Student: What is the target, and where on it does the binder sit?

Tutor: It is the YjcQ protein from Bacillota, or possibly one domain of it. The site combines helical surface, rich in glutamate and tryptophan, with a strand and nearby loops.

Student: Here is the target sequence: MSAKETMDIIFQILERLEKAMDEEQFNWEKEISHEALDISETRWTLIIEMMEENNLIKGLNIDRGAKGDISISIHSPRIRLQGLNFLIENSQTAKVINAAKLLKDTVPGL

And here is the starting nanobody, numbered sequentially rather than by an antibody scheme: QVQLQESGGGLVQPGGSLRLSCAASGTILSDNTVGWYRQAPGKERELVASILRDGVKLYAESVEGRFTISRDNVKNTLYLQMNSLKPEDTAMYYCRDRTRDSWGQGTQVTVSS

Structure prediction before any mutation:
């Protein structure tokens, strides 16, 4: 999986959490589990850790034991303000990049 | 054919403990994402605890610090140690092999004076 594909997963998580801001209950298993995102459990854990460490999300308690074993307690996953900013800034940048690529591809004249 | 059989439920007083067991056949629990779900009357089934294939354990907020999920790979059996039980833990508890999308028949846990 490329860095772009990993970033796409992060965007999906943030988008789903943003849409859930109006909901009383959020079914994290249905919306943002590794199965819902169609990724490996190992990649999911790393992504969740990165997002929590970078203050994009909250509502998870990640404990690392003395032997490196990991336990994640899922309280109420929520998007943080930094996650909203991340989503907006990177979505607009992706659109500009894609638009520039499309213009380049349509120039050749066949 | 996957078969999951729960046991160890029962009636217990608040503050008490129970240990649930889930014996599996037709699947190897250590290869799969496995867990415990519960359903109280009139509510949807909810995740209680899970072990992912890489060994990461997930817990619902409502049971954090009170319940411990574990697995015995030799016996091919999943466990849920339930401590400091509360009346709101009253539910039918189900073992699930999420990788095989298989469920057990459930075992009743009732926490009441």
């Amino acid at each position: 999986m490329s860095a772009k594909e990993t970033m796409d997963i992060i965007f999906q998580i943030l988008e789903r959490l943003e849409k859930a801001m109006d909901e009383e209950q959020f079914n994290w298993e249905k919306e943002i589990s590794h199965e819902a995102l169609d990724i490996s459990e190992t990649r999911w854990t790393l992504i969740i850790e990165m997002m929590e460490e970078n203050n994009l999300i909250k509502g998870l308690n990640i404990d690392r034991g003395a032997k490196g074993d990991i336990s994640i307690s899922i309280h109420s996953p929520r998007i943080r303000l930094q996650g909203l900013n991340f989503l907006i800034e990177n979505s607009q940048t992706a659109k500009v990049i894609n638009a520039a690529k499309l213009l380049k591809d349509t120039v050749p004249g066949l | 054919q996957v078969q999951l059989q729960e046991s160890g439920g029962g009636l217990v007083q608040p503050g008490g403990s129970l240990r649930l067991s889930c014996a599996a056949s037709g699947t190897i629990l250590s290869d799969n994402t496995v867990g415990w779900y519960r359903q109280a009357p009139g509510k949807e089934r909810e995740l209680v605890a899970s072990i992912l294939r890489d060994g990461v354990k997930l817990y619902a907020e409502s049971v954090e610090g009170r319940f411990t999920i574990s697995r015995d790979n030799v016996k091919n059996t999943l466990y849920l140690q339930m401590n400091s039980l509360k009346p709101e833990d009253t539910a039918m508890y189900y073992c699930r092999d999420r990788t095989r999308d298989s469920w057990g028949q459930g075992t009743q846990v009732t926490v009441s004076s």

Tutor: All the structures and outcomes we discuss are computed, with no experiment behind them. Each mutant is compared with the template, the best design so far. The starting nanobody has no reliable placement on the target, so we cannot assign it contacts.

Student: If we introduce Leu58→Ala in the binder's CDR2, should we expect an improvement?

Tutor: No, expect a decline. The mutant also lacks a reliable placement, so a loss of hydrophobic surface is only a guess at the cause.

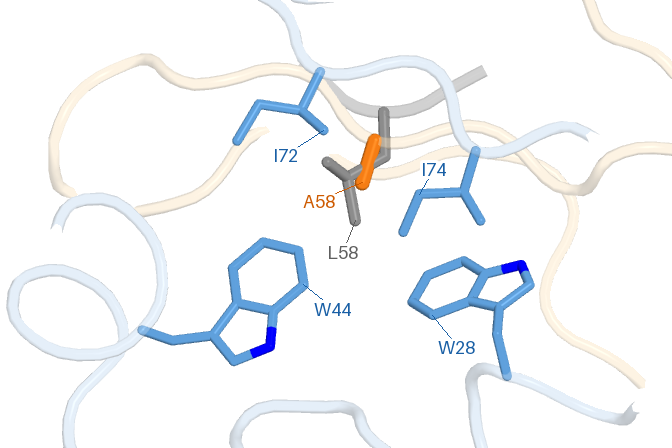
Leu58→Ala near target Trp28, Trp44 and Ile72, with the old side chain gray, the new one orange and target residues blue. Throughout, dashed lines are the polar contacts of just the one model drawn; only those that persist from model to model count as bonds in the text.

Student: Is the target predicted to be bound less tightly after Arg96→Asp in CDR3?

Tutor: Yes, less tightly. The pose stays uncertain, but turning a positive charge negative may be unwelcome at a glutamate-rich site.

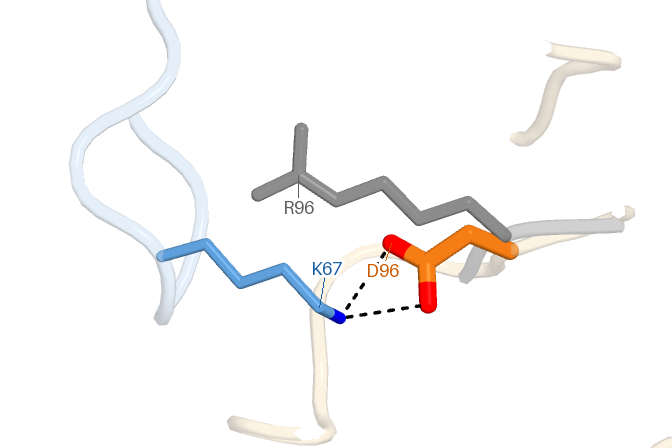
Arg96→Asp near target Lys67, with the old binder laid onto the new pose.

Student: Should Val56→Thr in CDR2 be considered a gain-of-binding variant?

Tutor: No, it is predicted to lose binding. Threonine is a polar residue of similar shape, and without a dependable pose the drop is unexplained.

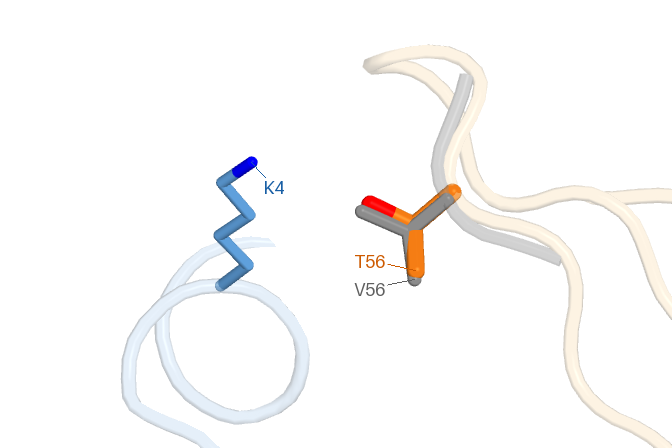
Val56→Thr near target Lys4, with the old binder laid onto the new pose.

Student: Does Arg98→Ala in CDR3 render the binder less effective?

Tutor: No, it is modelled as about equally effective. Neither version docks convincingly, so this says little about the arginine. We keep the template.

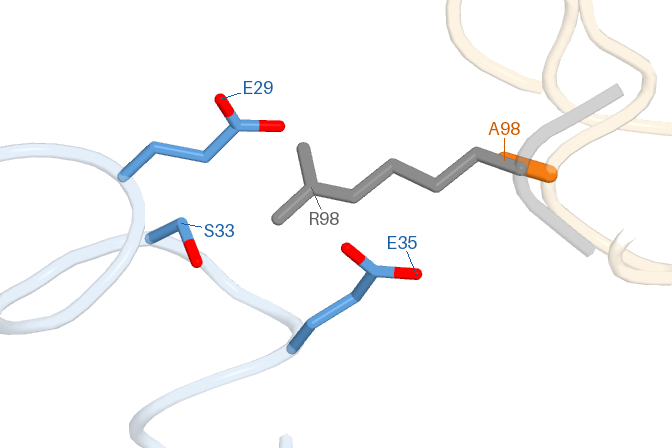
Arg98→Ala near target Glu29, Ser33 and Glu35.

Student: Can you tell me whether Tyr59→Trp in CDR2 improves or worsens binding?

Tutor: It worsens predicted binding. The larger ring may be harder to accommodate, though there are no trustworthy contacts to confirm that.

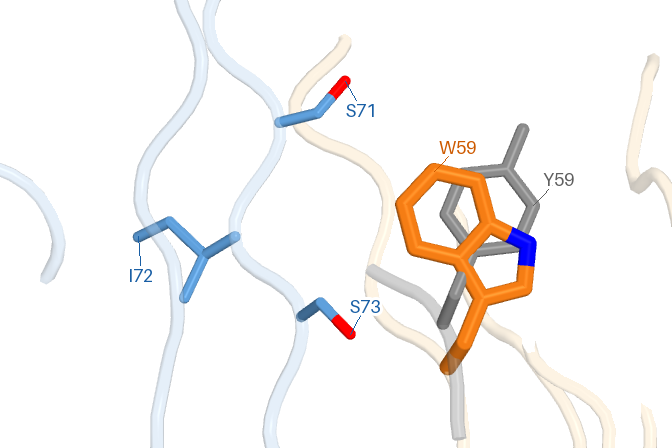
Tyr59→Trp near target Ser71, Ile72 and Ser73.

Student: Say we engineer Thr33→Trp into CDR1. Gain, loss, or no real change?

Tutor: A predicted loss, with the placement still unresolved. Tryptophan may simply be too bulky here.

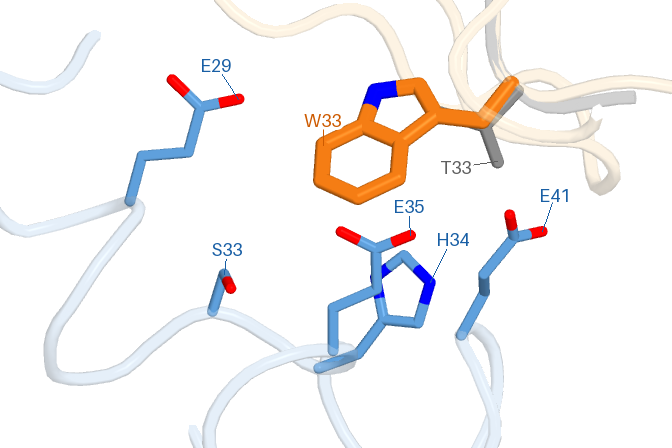
Thr33→Trp near target His34, Glu35 and Glu41.

Student: If we introduce Leu58→Met in CDR2, should we expect the binder to improve?

Tutor: No, a decline is expected, and no clear pose emerges. Both smaller alanine and flexible methionine fall short, perhaps because leucine's branched shape matters. The starting design remains the template.

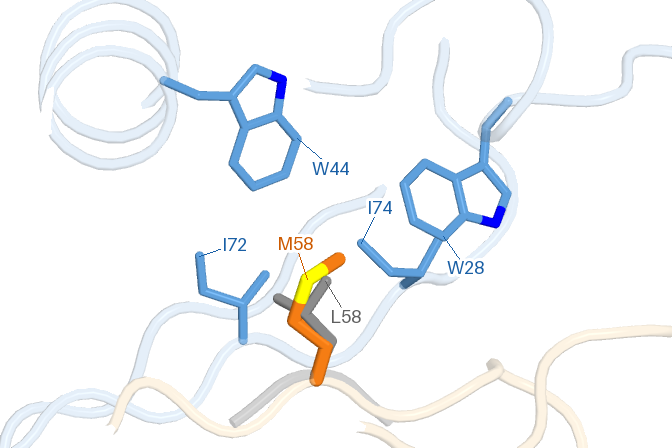
Leu58→Met near target Trp28, Trp44 and Ile72.

Student: Will the target be bound less tightly after Asp54→His in CDR2?

Tutor: No, more tightly, the model predicts, and now there is a credible pose. His54 rests against target Glu41 and hydrogen-bonds to target Thr45. Removing a negative charge beside that glutamate probably relieves repulsion. This mutant becomes the template.

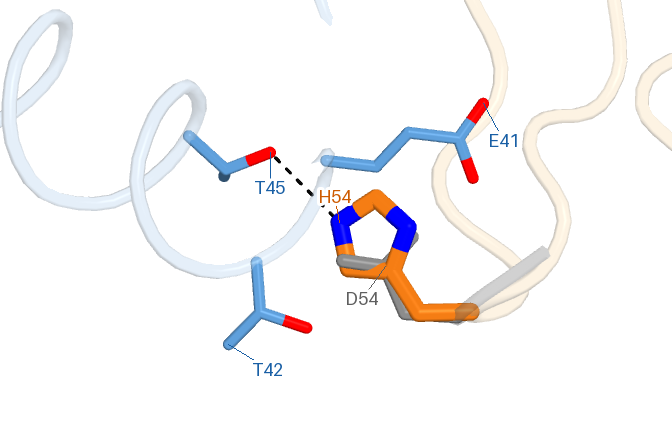
Asp54→His near target Glu41, Thr42 and Thr45.

Student: In this template, CDR2's Leu52 lies against target Glu41. Should Leu52→Arg be considered a gain-of-binding variant?

Tutor: No, it loses a great deal of predicted binding, and the pose becomes unreliable. Pairing arginine with glutamate sounds attractive, but a long, charged side chain may not fit this space.

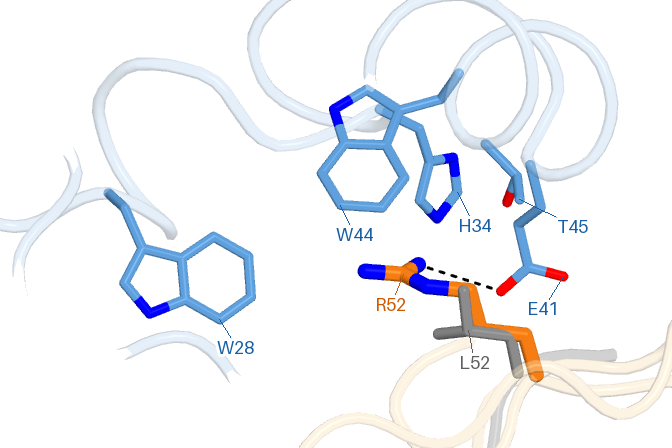
Leu52→Arg near target Trp28, Glu41 and Trp44.

Student: Lys57 in CDR2 forms backbone hydrogen bonds with the backbone of target Ile70 and Ile72, and touches target Ser71. Does Lys57→Leu render the binder less effective?

Tutor: Yes, less effective in the prediction, which no longer places it with confidence. Leucine could make the same backbone bonds, so those don't explain the decline.

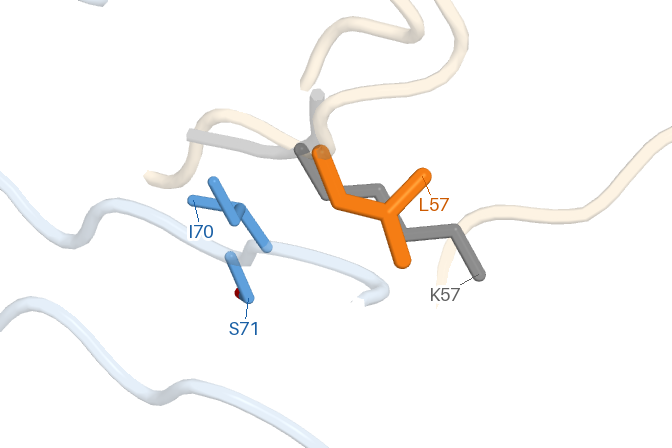
Lys57→Leu near target Ile70 and Ser71.

Student: Arg98 now forms salt bridges with target Glu29 and Glu35. Can you tell me whether Arg98→Asn improves or worsens binding?

Tutor: Neither; the prediction looks neutral. Asn98 hardly reaches either glutamate, while binder Leu52 gains contact with target Trp44. That may offset the lost bridges, or they may contribute little in this template. Arg98 stays.

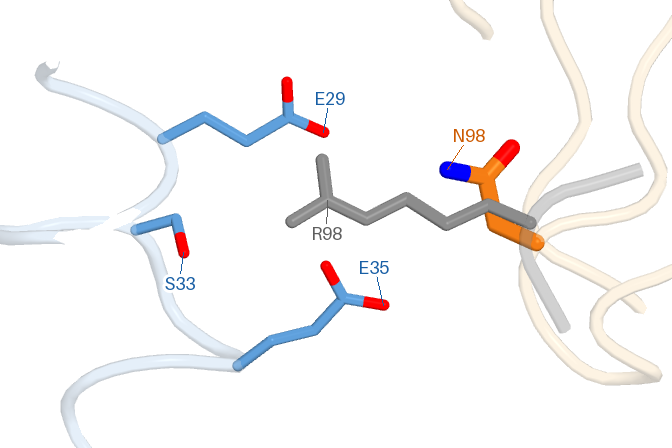
Arg98→Asn near target Glu29, Ser33 and Glu35.

Student: Thr33 in CDR1 hydrogen-bonds to target Glu41. Say we engineer Thr33→Ala. Gain, loss, or no real change?

Tutor: A large predicted gain. Ala33 only grazes target His34 and Glu41, but binder Leu52 now meets target Trp44. Meanwhile, Lys57 loses its contact with target Ser71, and Arg98 its bridge to target Glu29.

Student: Why would giving up a hydrogen bond help?

Tutor: Perhaps a small side chain lets the surfaces settle together, which would also fit tryptophan's poor showing here. The Trp44 contact alone is an incomplete explanation, since the neutral Asn98 mutant has it too. Ala33 joins His54 in the template.

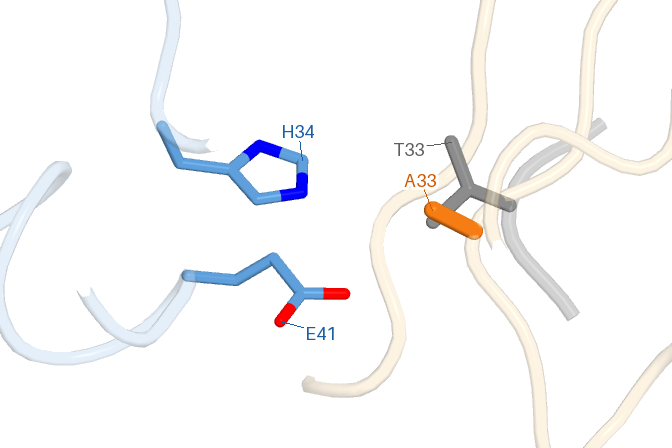
Thr33→Ala near target His34 and Glu41.

Student: Val56 now sits against target Ile70 and Ile72. If we introduce Val56→Thr in this template, should we expect an improvement?

Tutor: No, expect no meaningful change. Thr56 keeps both contacts and adds target Thr45, while binder Glu64 gains a hydrogen bond to target Asn61. Matching valine's shape seems sufficient here, although the same substitution hurts the starting design, so the background matters. We keep valine.

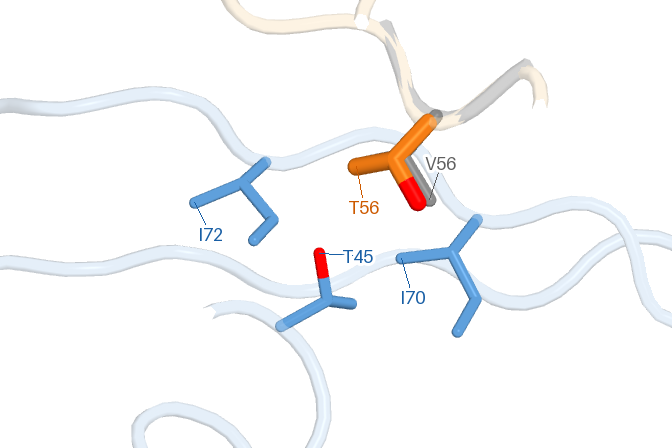
Val56→Thr near target Thr45, Ile70 and Ile72.

Student: Leu52 contacts both Glu41 and Trp44 of the target. Will the target be bound less tightly after Leu52→Ile?

Tutor: Yes, far less tightly by prediction, with no dependable pose left. Isoleucine is the same size and also hydrophobic, but branches closer to the backbone. Together with the arginine result, this suggests a demand for leucine's particular shape.

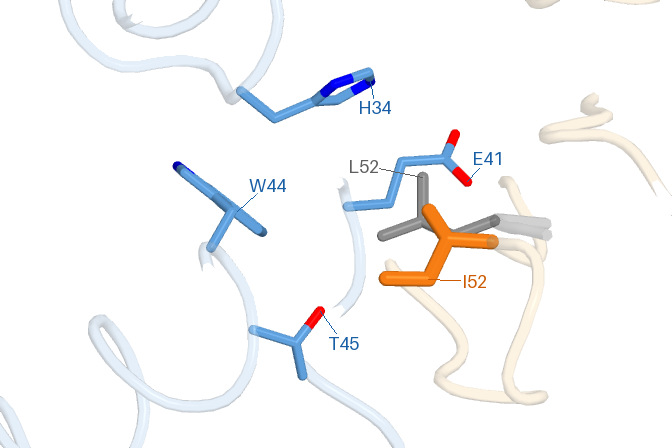
Leu52→Ile near target His34, Glu41 and Trp44.

Student: His54 touches target Glu41 and Thr42 and hydrogen-bonds to target Thr45. Should His54→Thr be considered a gain-of-binding variant?

Tutor: Yes, it gains binding in the model. Thr54 gives up those contacts and hydrogen-bonds to Glu41 through its backbone. Binder Arg53 loses its packing and salt bridge with Glu41, while Arg98 regains its bridge to target Glu29. Histidine's ring is apparently dispensable: position 54 may mainly need to avoid negative charge, with a compact residue fitting better. Thr54 enters the template alongside Ala33.

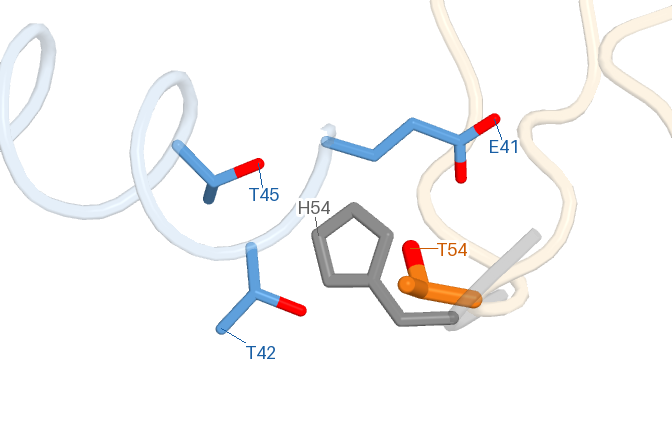
His54→Thr near target Glu41, Thr42 and Thr45.

Student: Val56 still lies against target Ile70 and Ile72. Does Val56→Ala render the binder less effective?

Tutor: Yes, it is predicted to be much less effective. Ala56 just brushes Ile70 and loses Ile72. Since threonine is tolerated in the previous template, enough bulk to reach both isoleucines seems to matter more than being strictly nonpolar.

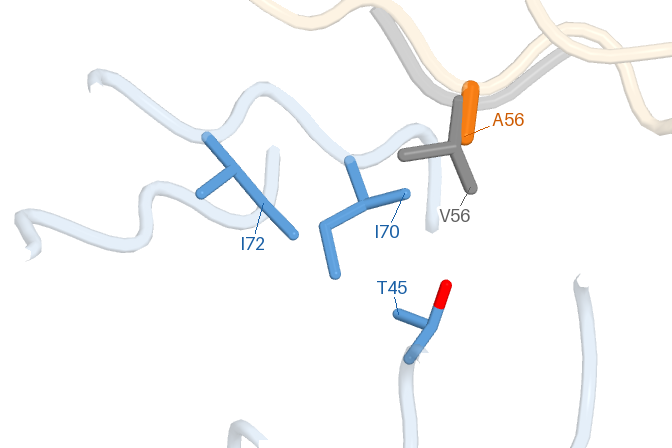
Val56→Ala near target Thr45, Ile70 and Ile72.

Student: Arg98 again bridges target Glu29 and Glu35. Can you tell me whether Arg98→His improves or worsens binding?

Tutor: It worsens predicted binding sharply. His98 makes only faint contact with the glutamates, although binder Lys57 regains target Ser71. Histidine is shorter and mostly uncharged, but alanine and asparagine also lack the charge and are neutral in earlier templates. The bridges may matter more now, or the ring may fit poorly.

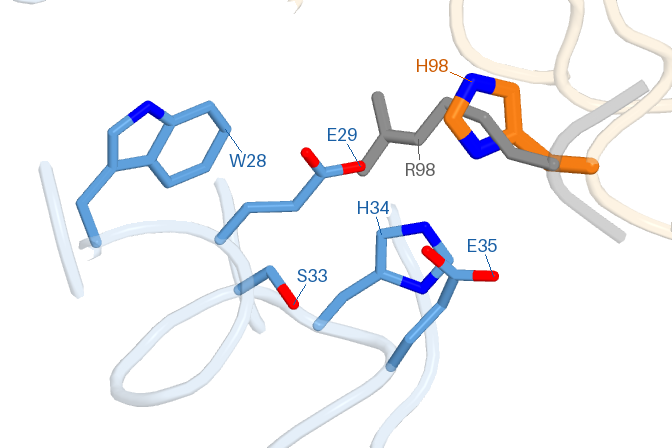
Arg98→His near target Glu29, His34 and Glu35.

Student: Leu52 remains against target Glu41 and Trp44. Say we engineer Leu52→Arg into the current template. Gain, loss, or no real change?

Tutor: A large predicted loss, and the placement again becomes uncertain. The changes at positions 33 and 54 do not appear to make room for arginine, so leucine stays.

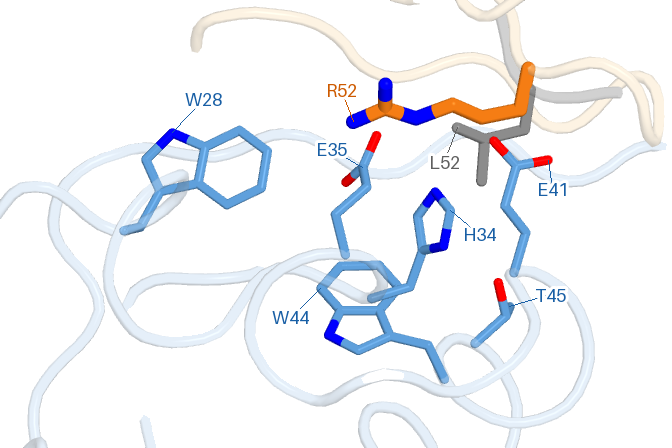
Leu52→Arg near target Glu35, Glu41 and Trp44.

Student: Which design is best overall?

Tutor: The one carrying Thr33→Ala and Asp54→Thr, the latter reached by way of histidine. It is predicted to bind far better than the start, with a confidently modelled interface.

Its sequence is: QVQLQESGGGLVQPGGSLRLSCAASGTILSDNAVGWYRQAPGKERELVASILRTGVKLYAESVEGRFTISRDNVKNTLYLQMNSLKPEDTAMYYCRDRTRDSWGQGTQVTVSS

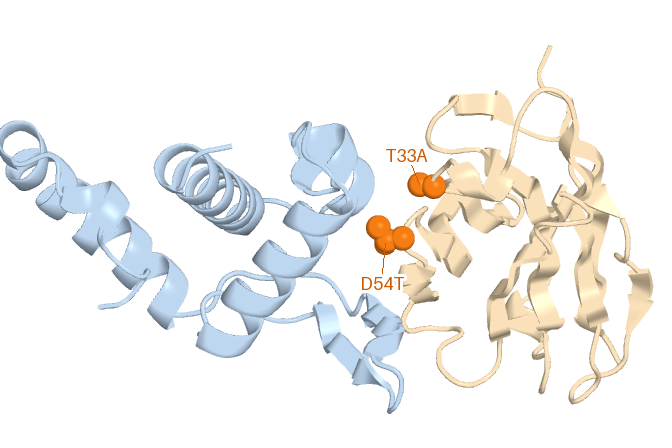
The final complex, with the target pale blue, the binder pale orange and the side chains that differ from the start as orange spheres.

Student: So what does this target want from a binder?

Tutor: The predictions favor backbone pairing along its strand: binder Lys57 bonds with target Ile70 and Ile72, Tyr59 with Ile72 and Ile74, and framework Glu61 with Ile74. Binder Glu61 and Glu64 also hydrogen-bond to target His75, and Glu64 to target Ser73.

They favor closely fitted hydrophobic side chains beside that pairing. Binder Leu52 meets target Glu41 and Trp44, a valine-sized residue at 56 covers target Ile70 and Ile72, and Leu58 lies against target Trp28, Trp44 and Ile72. Framework Leu47 also touches Trp28, though it is never varied.

Around the target's glutamates, they favor a small residue at binder position 33 and a compact, uncharged one at 54, leaving the backbone of residues 53 and 54 to bond with Glu41. Binder Tyr37 hydrogen-bonds to Glu29, Arg96 forms a salt bridge with it, and Arg98 bridges both Glu29 and Glu35.

The choices to avoid, as modelled, are aspartate at 54 or 96, tryptophan at 33 or 59, alanine at 56, leucine at 57, histidine at 98, and replacing the leucines at 52 or 58. The evidence at 58, 59 and 96, and against tryptophan at 33, is weaker, because it comes from designs without a reliable pose.